# Side-chain swaps in a nanobody against a DUF402 domain-containing protein

The target was a DUF402 domain-containing protein from Bacillales.

Target sequence: MLKRKYGSRYDWKRILKRSYVERYIVSPEFEGYVTLFRMHTVSAPLHKTYEGKSVCIADEGFSWMQHFPTGKRYSVTTVFNGDNEIVQWYIDICSENGYCETNGPWMDDMFLDLIVLPTENSGE

Starting nanobody, numbered sequentially along the chain: QVQLVESGGGLVQTGGSLRLSCAASGRTSSIIMMGWFRQAPGKEREFVSSILWLGGLTFYANSVKGRFTISRDNAKNTVYLQMNSLKAEDTAVYYCAAHAESDRRSRYTLLRVYWGQGTQVTVSS

The predicted pose of the binder on its target:
């Protein structure tokens, strides 16, 4: 069974205190839900290692913004550090995305994820 | 595997406009995201804008929102950066970047980045 992931990450215990907003956007470039949460207090920083490159993706002051394009089979999470600089794009391939009245926008993750690091001089 | 050629830089007065182009060649079917970074003398390279190839979703640095517009022409494998209302602080070498899938796919795939050689943008008063 694929795990449904919510933009709110409402059950993510690492985040002890957060601010959260969600909006449905209609524009020429994008239609769908966008979620944004800011991590005010976390139990510990989270680092991910991609092919030997370590990236901090969660810590105090970080924000995650997630796009849920209507009718598409992908979702994009943009990770901002405490200085509002983008440190990672995380592209989830999903079977669908939708909206739940209780928990907000979601996607059904197919466990095939693409990572984009905007790092300019951290090596290739 | 992917080659990028920027063009369109030059000298322009404050308040003016320029349009940068970046043409991709090689294994262009592997491109997932393209974008622009810039580097001013004595400063680190900074993100300017990017566009996701799959659905055209765009991203902008706060310093350029409302003034710069990224767009693409899929048939030409080309991305454009329309720069309006230029300011002195926009002076920099602008680099095109392409993020592309490798030959091997895994559950968590770090995309490879390819860089152009850069194009100079100079904004004078």

None of these binders was made or assayed, and all structures and binding effects are predictions.

## Glutamate in place of Leu111

Predicted affinity with glutamate in place of the binder's Leu111 showed a steep decline from the running best, initially the starting design. This CDR3 leucine had packed against target Leu114 and Val116 and formed a backbone hydrogen bond with Ile115. The candidate could not be placed reliably, plausibly because a charge suited this hydrophobic strand poorly.

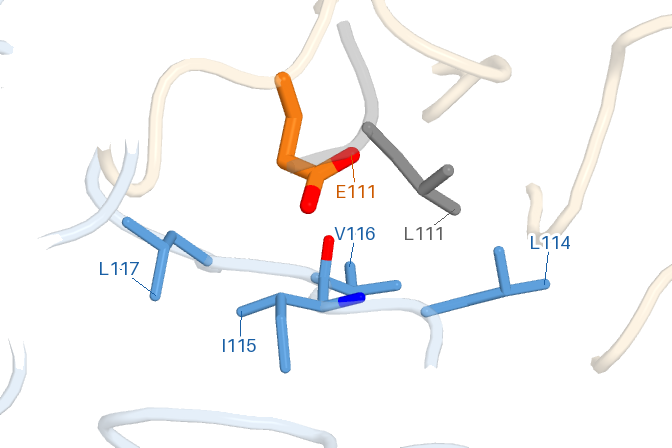
Glutamate in place of Leu111, overlaid on the earlier pose beside Leu114, Ile115 and Val116, with the old side chain gray, the new one orange and target residues blue. The close-ups each come from a single predicted structure, whose polar contacts are dashed; only those that persist from model to model count as bonds in the text.

## Lysine in place of Leu111

For modelled binding to the target, lysine in place of Leu111 was very harmful. No dependable complex emerged. Since both charges fared badly, losing leucine's nonpolar fit against target Leu114 and Val116 probably mattered more than the sign of the charge.

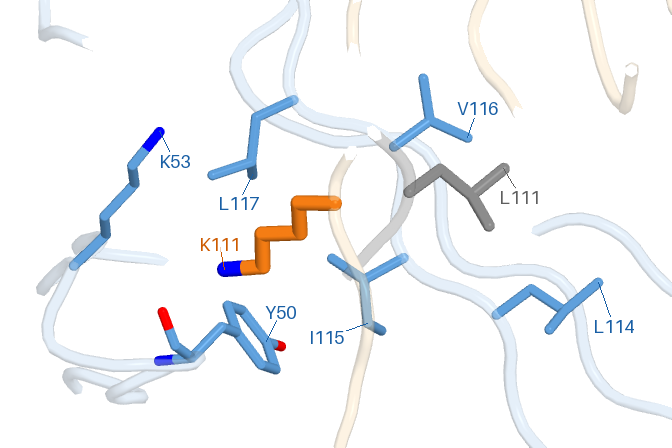
Lysine in place of Leu111, overlaid on the earlier pose near target Leu114, Ile115 and Val116.

## Phenylalanine in place of Leu57

With phenylalanine in place of Leu57 in CDR2, the binder's predicted affinity slipped. Leucine had contacted target Phe30, His67 and Val76, whereas the ring missed Val76, suggesting a poorer fit. New CDR3 contacts with target Asn121 and Gly123 evidently did not compensate.

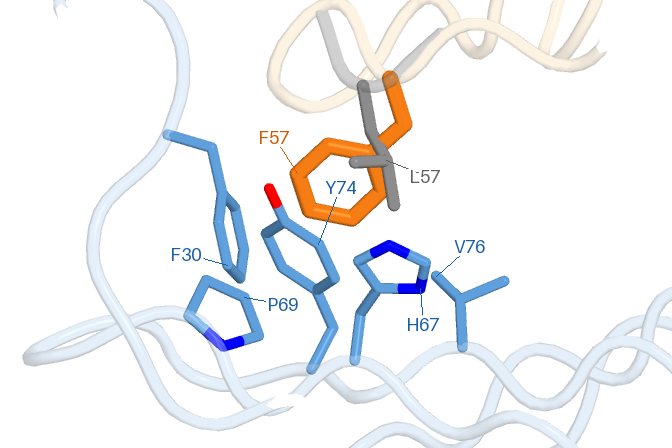
Phenylalanine in place of Leu57, with target Phe30, His67 and Val76.

## Glycine in place of Leu110

Glycine in place of Leu110 was predicted to be highly detrimental to binding relative to the running best. This CDR3 leucine had nestled among target Tyr50, Glu51, Ile115 and Leu117, and the candidate's position was uncertain. Removing the side chain presumably left that largely hydrophobic site empty and loosened the loop.

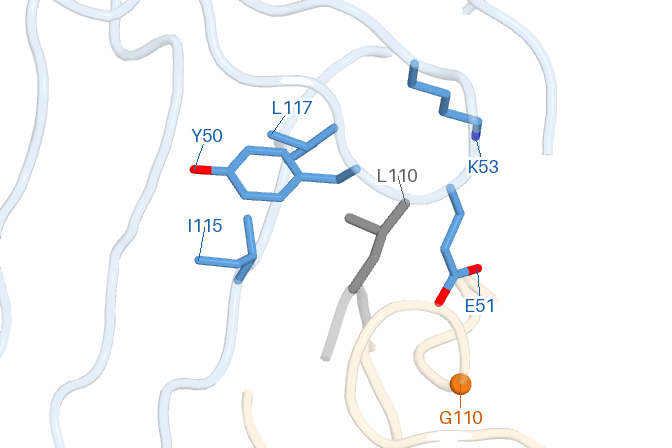
Glycine in place of Leu110, overlaid on the earlier pose near target Tyr50, Glu51, Ile115 and Leu117.

## Glutamine in place of His99

Computed affinity with glutamine in place of His99 fell far below the running best. The CDR3 histidine had rested against target Val116, and the swap left no trustworthy binding mode. The flat ring may have supplied packing or loop support that a flexible amide could not.

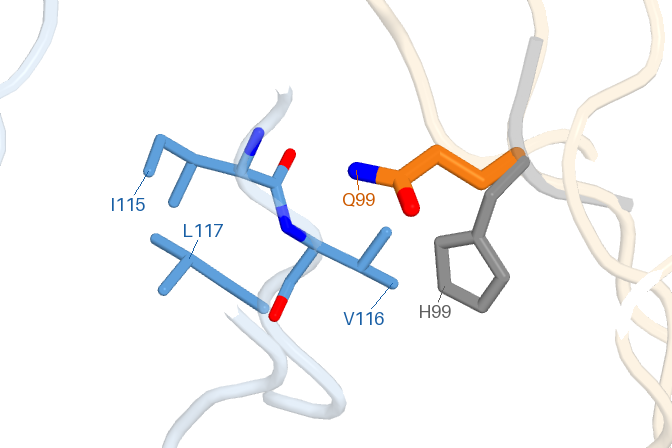
Glutamine in place of His99, overlaid on the earlier pose near target Ile115, Val116 and Leu117.

## Glutamate in place of Leu110

Glutamate in place of Leu110 badly harmed predicted binding. The candidate had no convincing placement. In leucine's position, a carboxylate would have faced nonpolar Ile115 and Leu117 on the target, with possible repulsion from Glu51.

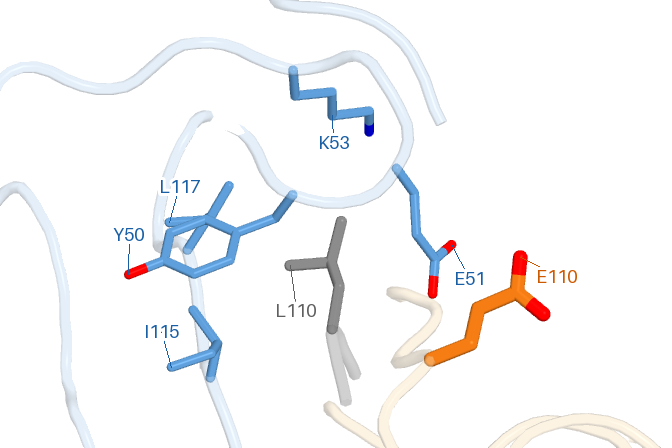
Glutamate in place of Leu110, overlaid on the earlier pose near target Tyr50, Glu51, Ile115 and Leu117.

## Isoleucine in place of Leu52

With isoleucine in place of Leu52 in CDR2, modelled affinity dropped. Isoleucine kept leucine's contact with target Tyr74 and also reached Val76, so the contacts did not explain the decline.

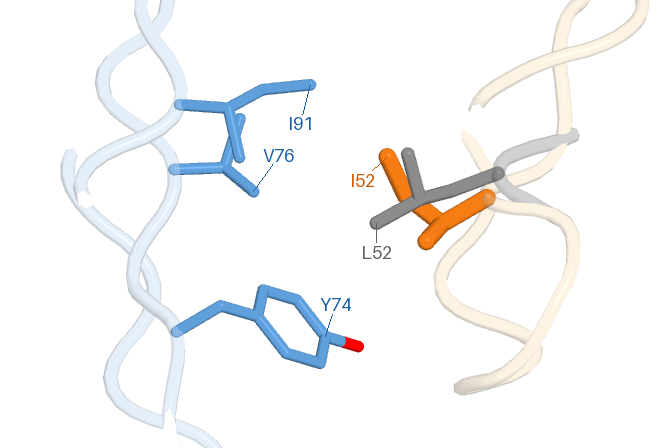
Isoleucine in place of Leu52, with target Tyr74, Val76 and Ile91.

## Phenylalanine in place of Leu111

Phenylalanine in place of Leu111 was expected to weaken binding severely. Like the charged variants, this candidate yielded no reliable complex. Hydrophobicity alone therefore seemed insufficient, and the surface of target Leu114 and Val116 probably favored leucine's size and shape.

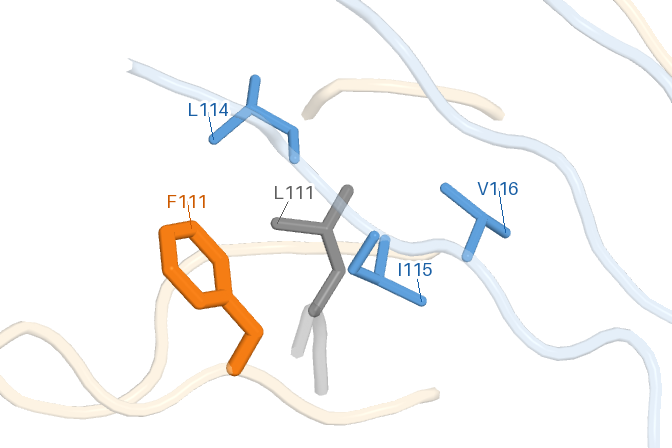
Phenylalanine in place of Leu111, overlaid on the earlier pose near target Leu114, Ile115 and Val116.

## Valine in place of Arg107

Predicted affinity with valine in place of Arg107 showed a large decline from the running best. This CDR3 arginine had lain against target Phe111, its backbone hydrogen-bonded to that of Asp113. The new arrangement was unresolved, but short, branched valine may have lacked the reach to cover the aromatic ring.

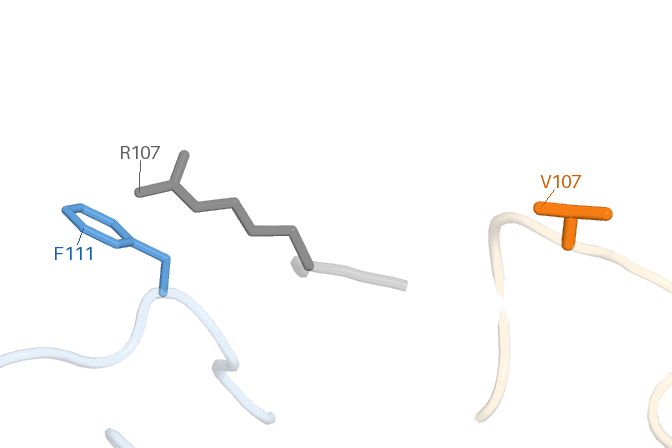
Valine in place of Arg107, overlaid on the earlier pose beside target Phe111.

## Aspartate in place of Leu110

For computed binding, aspartate in place of Leu110 was strongly harmful. The candidate did not dock with confidence. As with glutamate, the likely cost was lost packing against target Tyr50, Ile115 and Leu117, compounded by negative charge near Glu51.

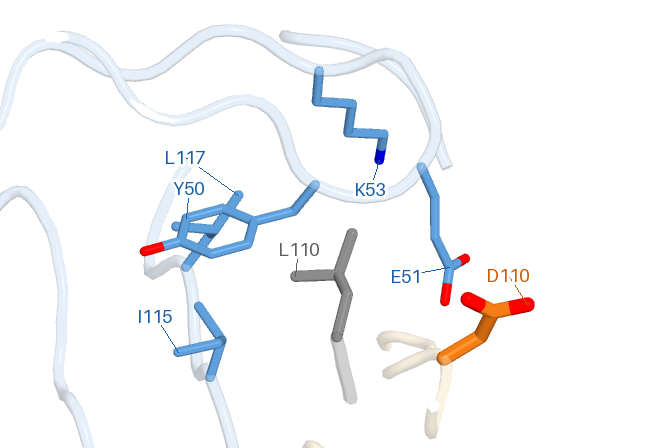
Aspartate in place of Leu110, overlaid on the earlier pose near target Tyr50, Glu51, Ile115 and Leu117.

## Histidine in place of Leu57

With histidine in place of Leu57, predicted affinity fell sharply, and no credible complex was obtained. Together with the phenylalanine result, this suggested that the patch of target Phe30, His67 and Val76 preferred an aliphatic side chain to a ring, especially a polar one.

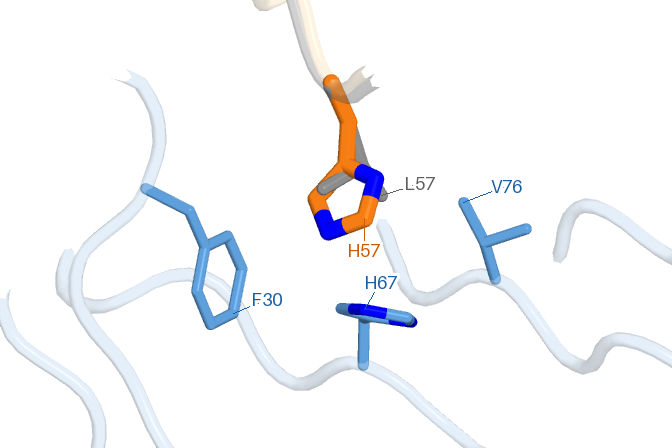
Histidine in place of Leu57, overlaid on the earlier pose near target Phe30, His67 and Val76.

## Aspartate in place of Thr109

Aspartate in place of Thr109 was predicted to be very detrimental relative to the running best. This CDR3 threonine had paired through its backbone with target Asp113 and Ile115 and packed against Leu114. The candidate's placement was unreliable, leaving the cause unclear, although an acid near Asp113 may have unsettled this version of the loop.

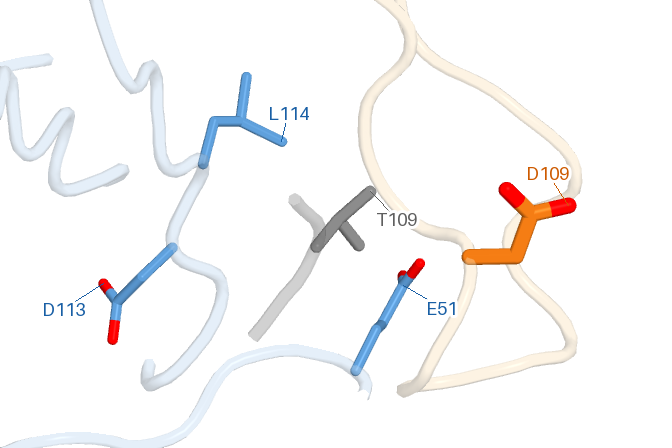
Aspartate in place of Thr109, overlaid on the earlier pose near target Glu51, Asp113 and Leu114.

## Threonine in place of Tyr108

Modelled affinity with threonine in place of Tyr108 improved on the running best. The CDR3 tyrosine had contacted target Tyr90 and Asp113, whereas threonine packed against Ile115. Small, beta-branched threonine favors an extended backbone and may have helped the loop lie along the target strand. This candidate became the running best.

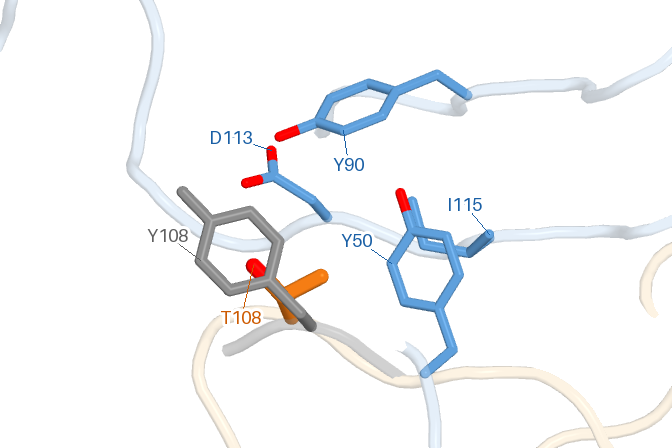
Threonine in place of Tyr108, with target Tyr50, Tyr90, Asp113 and Ile115.

## Asparagine in place of Gly55

Asparagine in place of Gly55 did substantial harm to predicted binding. This CDR2 glycine had only grazed target Glu29 and Tyr74, yet the candidate had no well-defined position. Lost contacts hardly explained this; the loop may have needed glycine's compactness or backbone freedom.

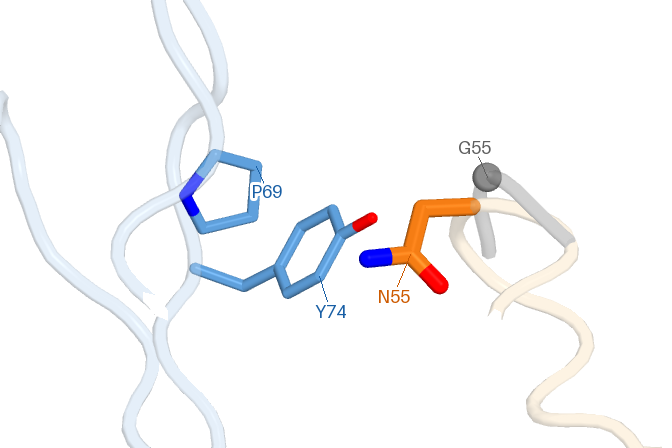
Asparagine in place of Gly55, overlaid on the earlier pose near target Pro69 and Tyr74.

## Proline in place of Leu110

With proline in place of Leu110, computed affinity dropped steeply. Proline still touched target Tyr50, Glu51 and Leu117 but lost Ile115. Binder Thr108 also left Ile115, and Arg107 and Thr109 lost their backbone hydrogen bonds to target Asp113. The rigid ring apparently both underfilled the site and distorted the strand pairing.

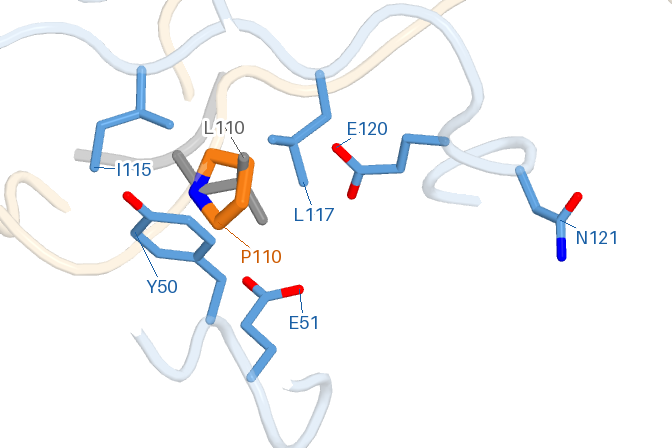
Proline in place of Leu110, with target Tyr50, Glu51, Ile115 and Leu117.

## Serine in place of Leu54

Serine in place of Leu54 was expected to bind far more weakly than the running best. The CDR2 leucine had packed against target Tyr74 and hydrogen-bonded to it through its backbone. No reliable complex remained, perhaps because small, polar serine could not cover the ring.

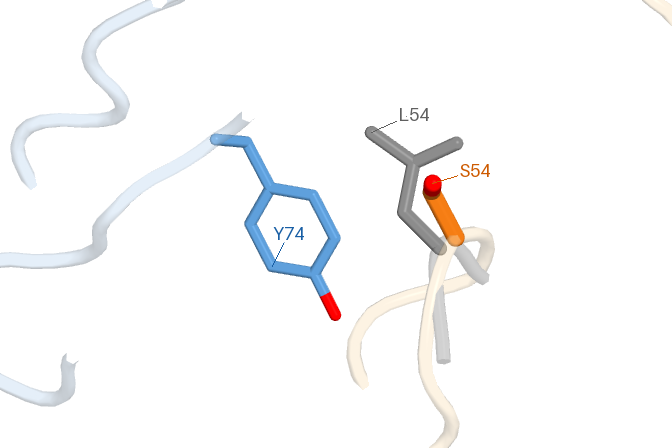
Serine in place of Leu54, overlaid on the earlier pose beside target Tyr74.

## Proline in place of Val113

Predicted affinity with proline in place of the binder's Val113 rose above the running best. Valine had only brushed target Asn121, whereas proline packed against Glu120. Lying beyond the paired stretch of CDR3, proline may have stiffened the loop without disturbing its hydrogen bonds. This candidate became the running best, carrying Thr108 forward.

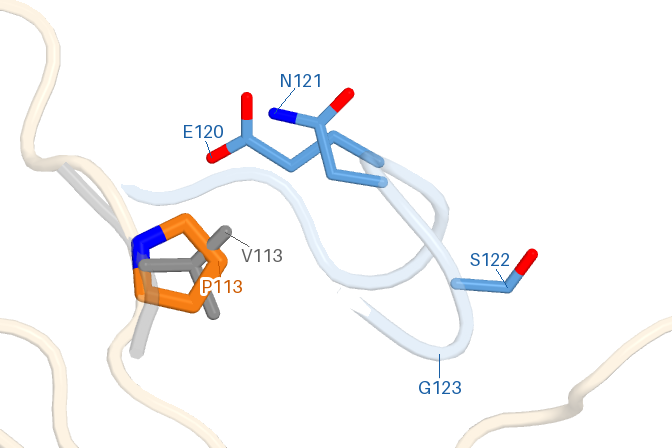
Proline in place of Val113, with target Glu120, Asn121, Ser122 and Gly123.

## Aspartate in place of Thr109, alongside Thr108 and Pro113

For modelled binding, aspartate in place of Thr109 was now inconsequential, and the swap was not kept. Aspartate preserved threonine's backbone hydrogen bonds with target Asp113 and Ile115. In this running best, threonine no longer packed against Leu114, so its side chain may have mattered less. The tolerance could not be assigned to Thr108 or Pro113 individually.

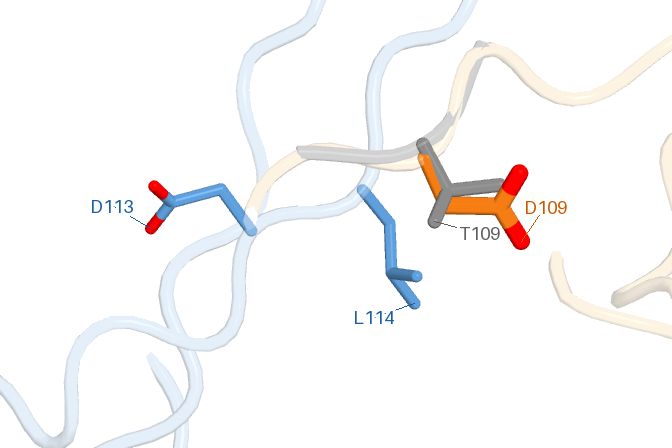
Aspartate in place of Thr109, with target Asp113 and Leu114.

## The final design and what the target favored

The best design carried threonine in place of Tyr108 and proline in place of Val113. It was predicted to bind far better than the starting nanobody, with a confidently modelled interface.

Final sequence: QVQLVESGGGLVQTGGSLRLSCAASGRTSSIIMMGWFRQAPGKEREFVSSILWLGGLTFYANSVKGRFTISRDNAKNTVYLQMNSLKAEDTAVYYCAAHAESDRRSRTTLLRPYWGQGTQVTVSS

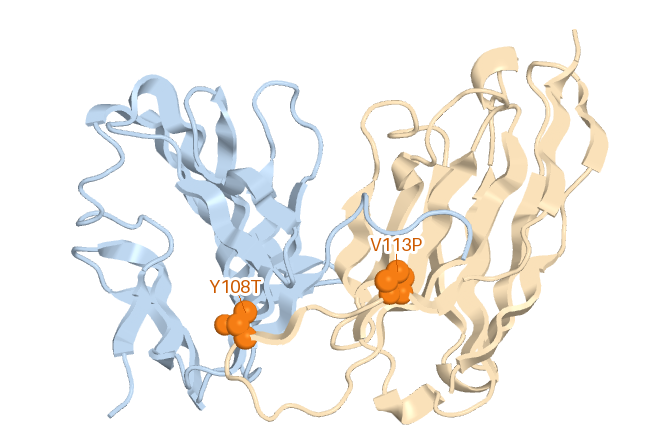
The whole final complex, with the target pale blue, the binder pale orange and the side chains that differ from the start as orange spheres.

The predictions favored a CDR3 paired with the target strand, through backbone hydrogen bonds from binder Arg107, Thr109 and Leu111 to target Asp113 and Ile115. Leucine was preferred at binder position 110, among target Tyr50, Glu51, Ile115 and Leu117, and at 111, against Leu114 and Val116. Long Arg107 suited target Phe111, compact Thr108 suited Ile115, and the His99 ring suited Val116. Proline helped at binder position 113, while tolerance at 109 depended on the surrounding loop.

In CDR2, the predictions favored leucines at 52 and 54 against target Tyr74, glycine at 55, and leucine at 57 against target Phe30 and His67. Binder Met33, Phe47 and Phe59 covered target Trp89, and binder Arg112 formed a salt bridge with target Glu51, although these positions were never varied.

The predictions disfavored charges at binder positions 110 and 111, glycine or proline at 110, aromatic rings at 57 and 111, and serine at 54. Even modest swaps at 52, 55 and 99 weakened predicted binding, so shape appeared to matter alongside hydrophobicity.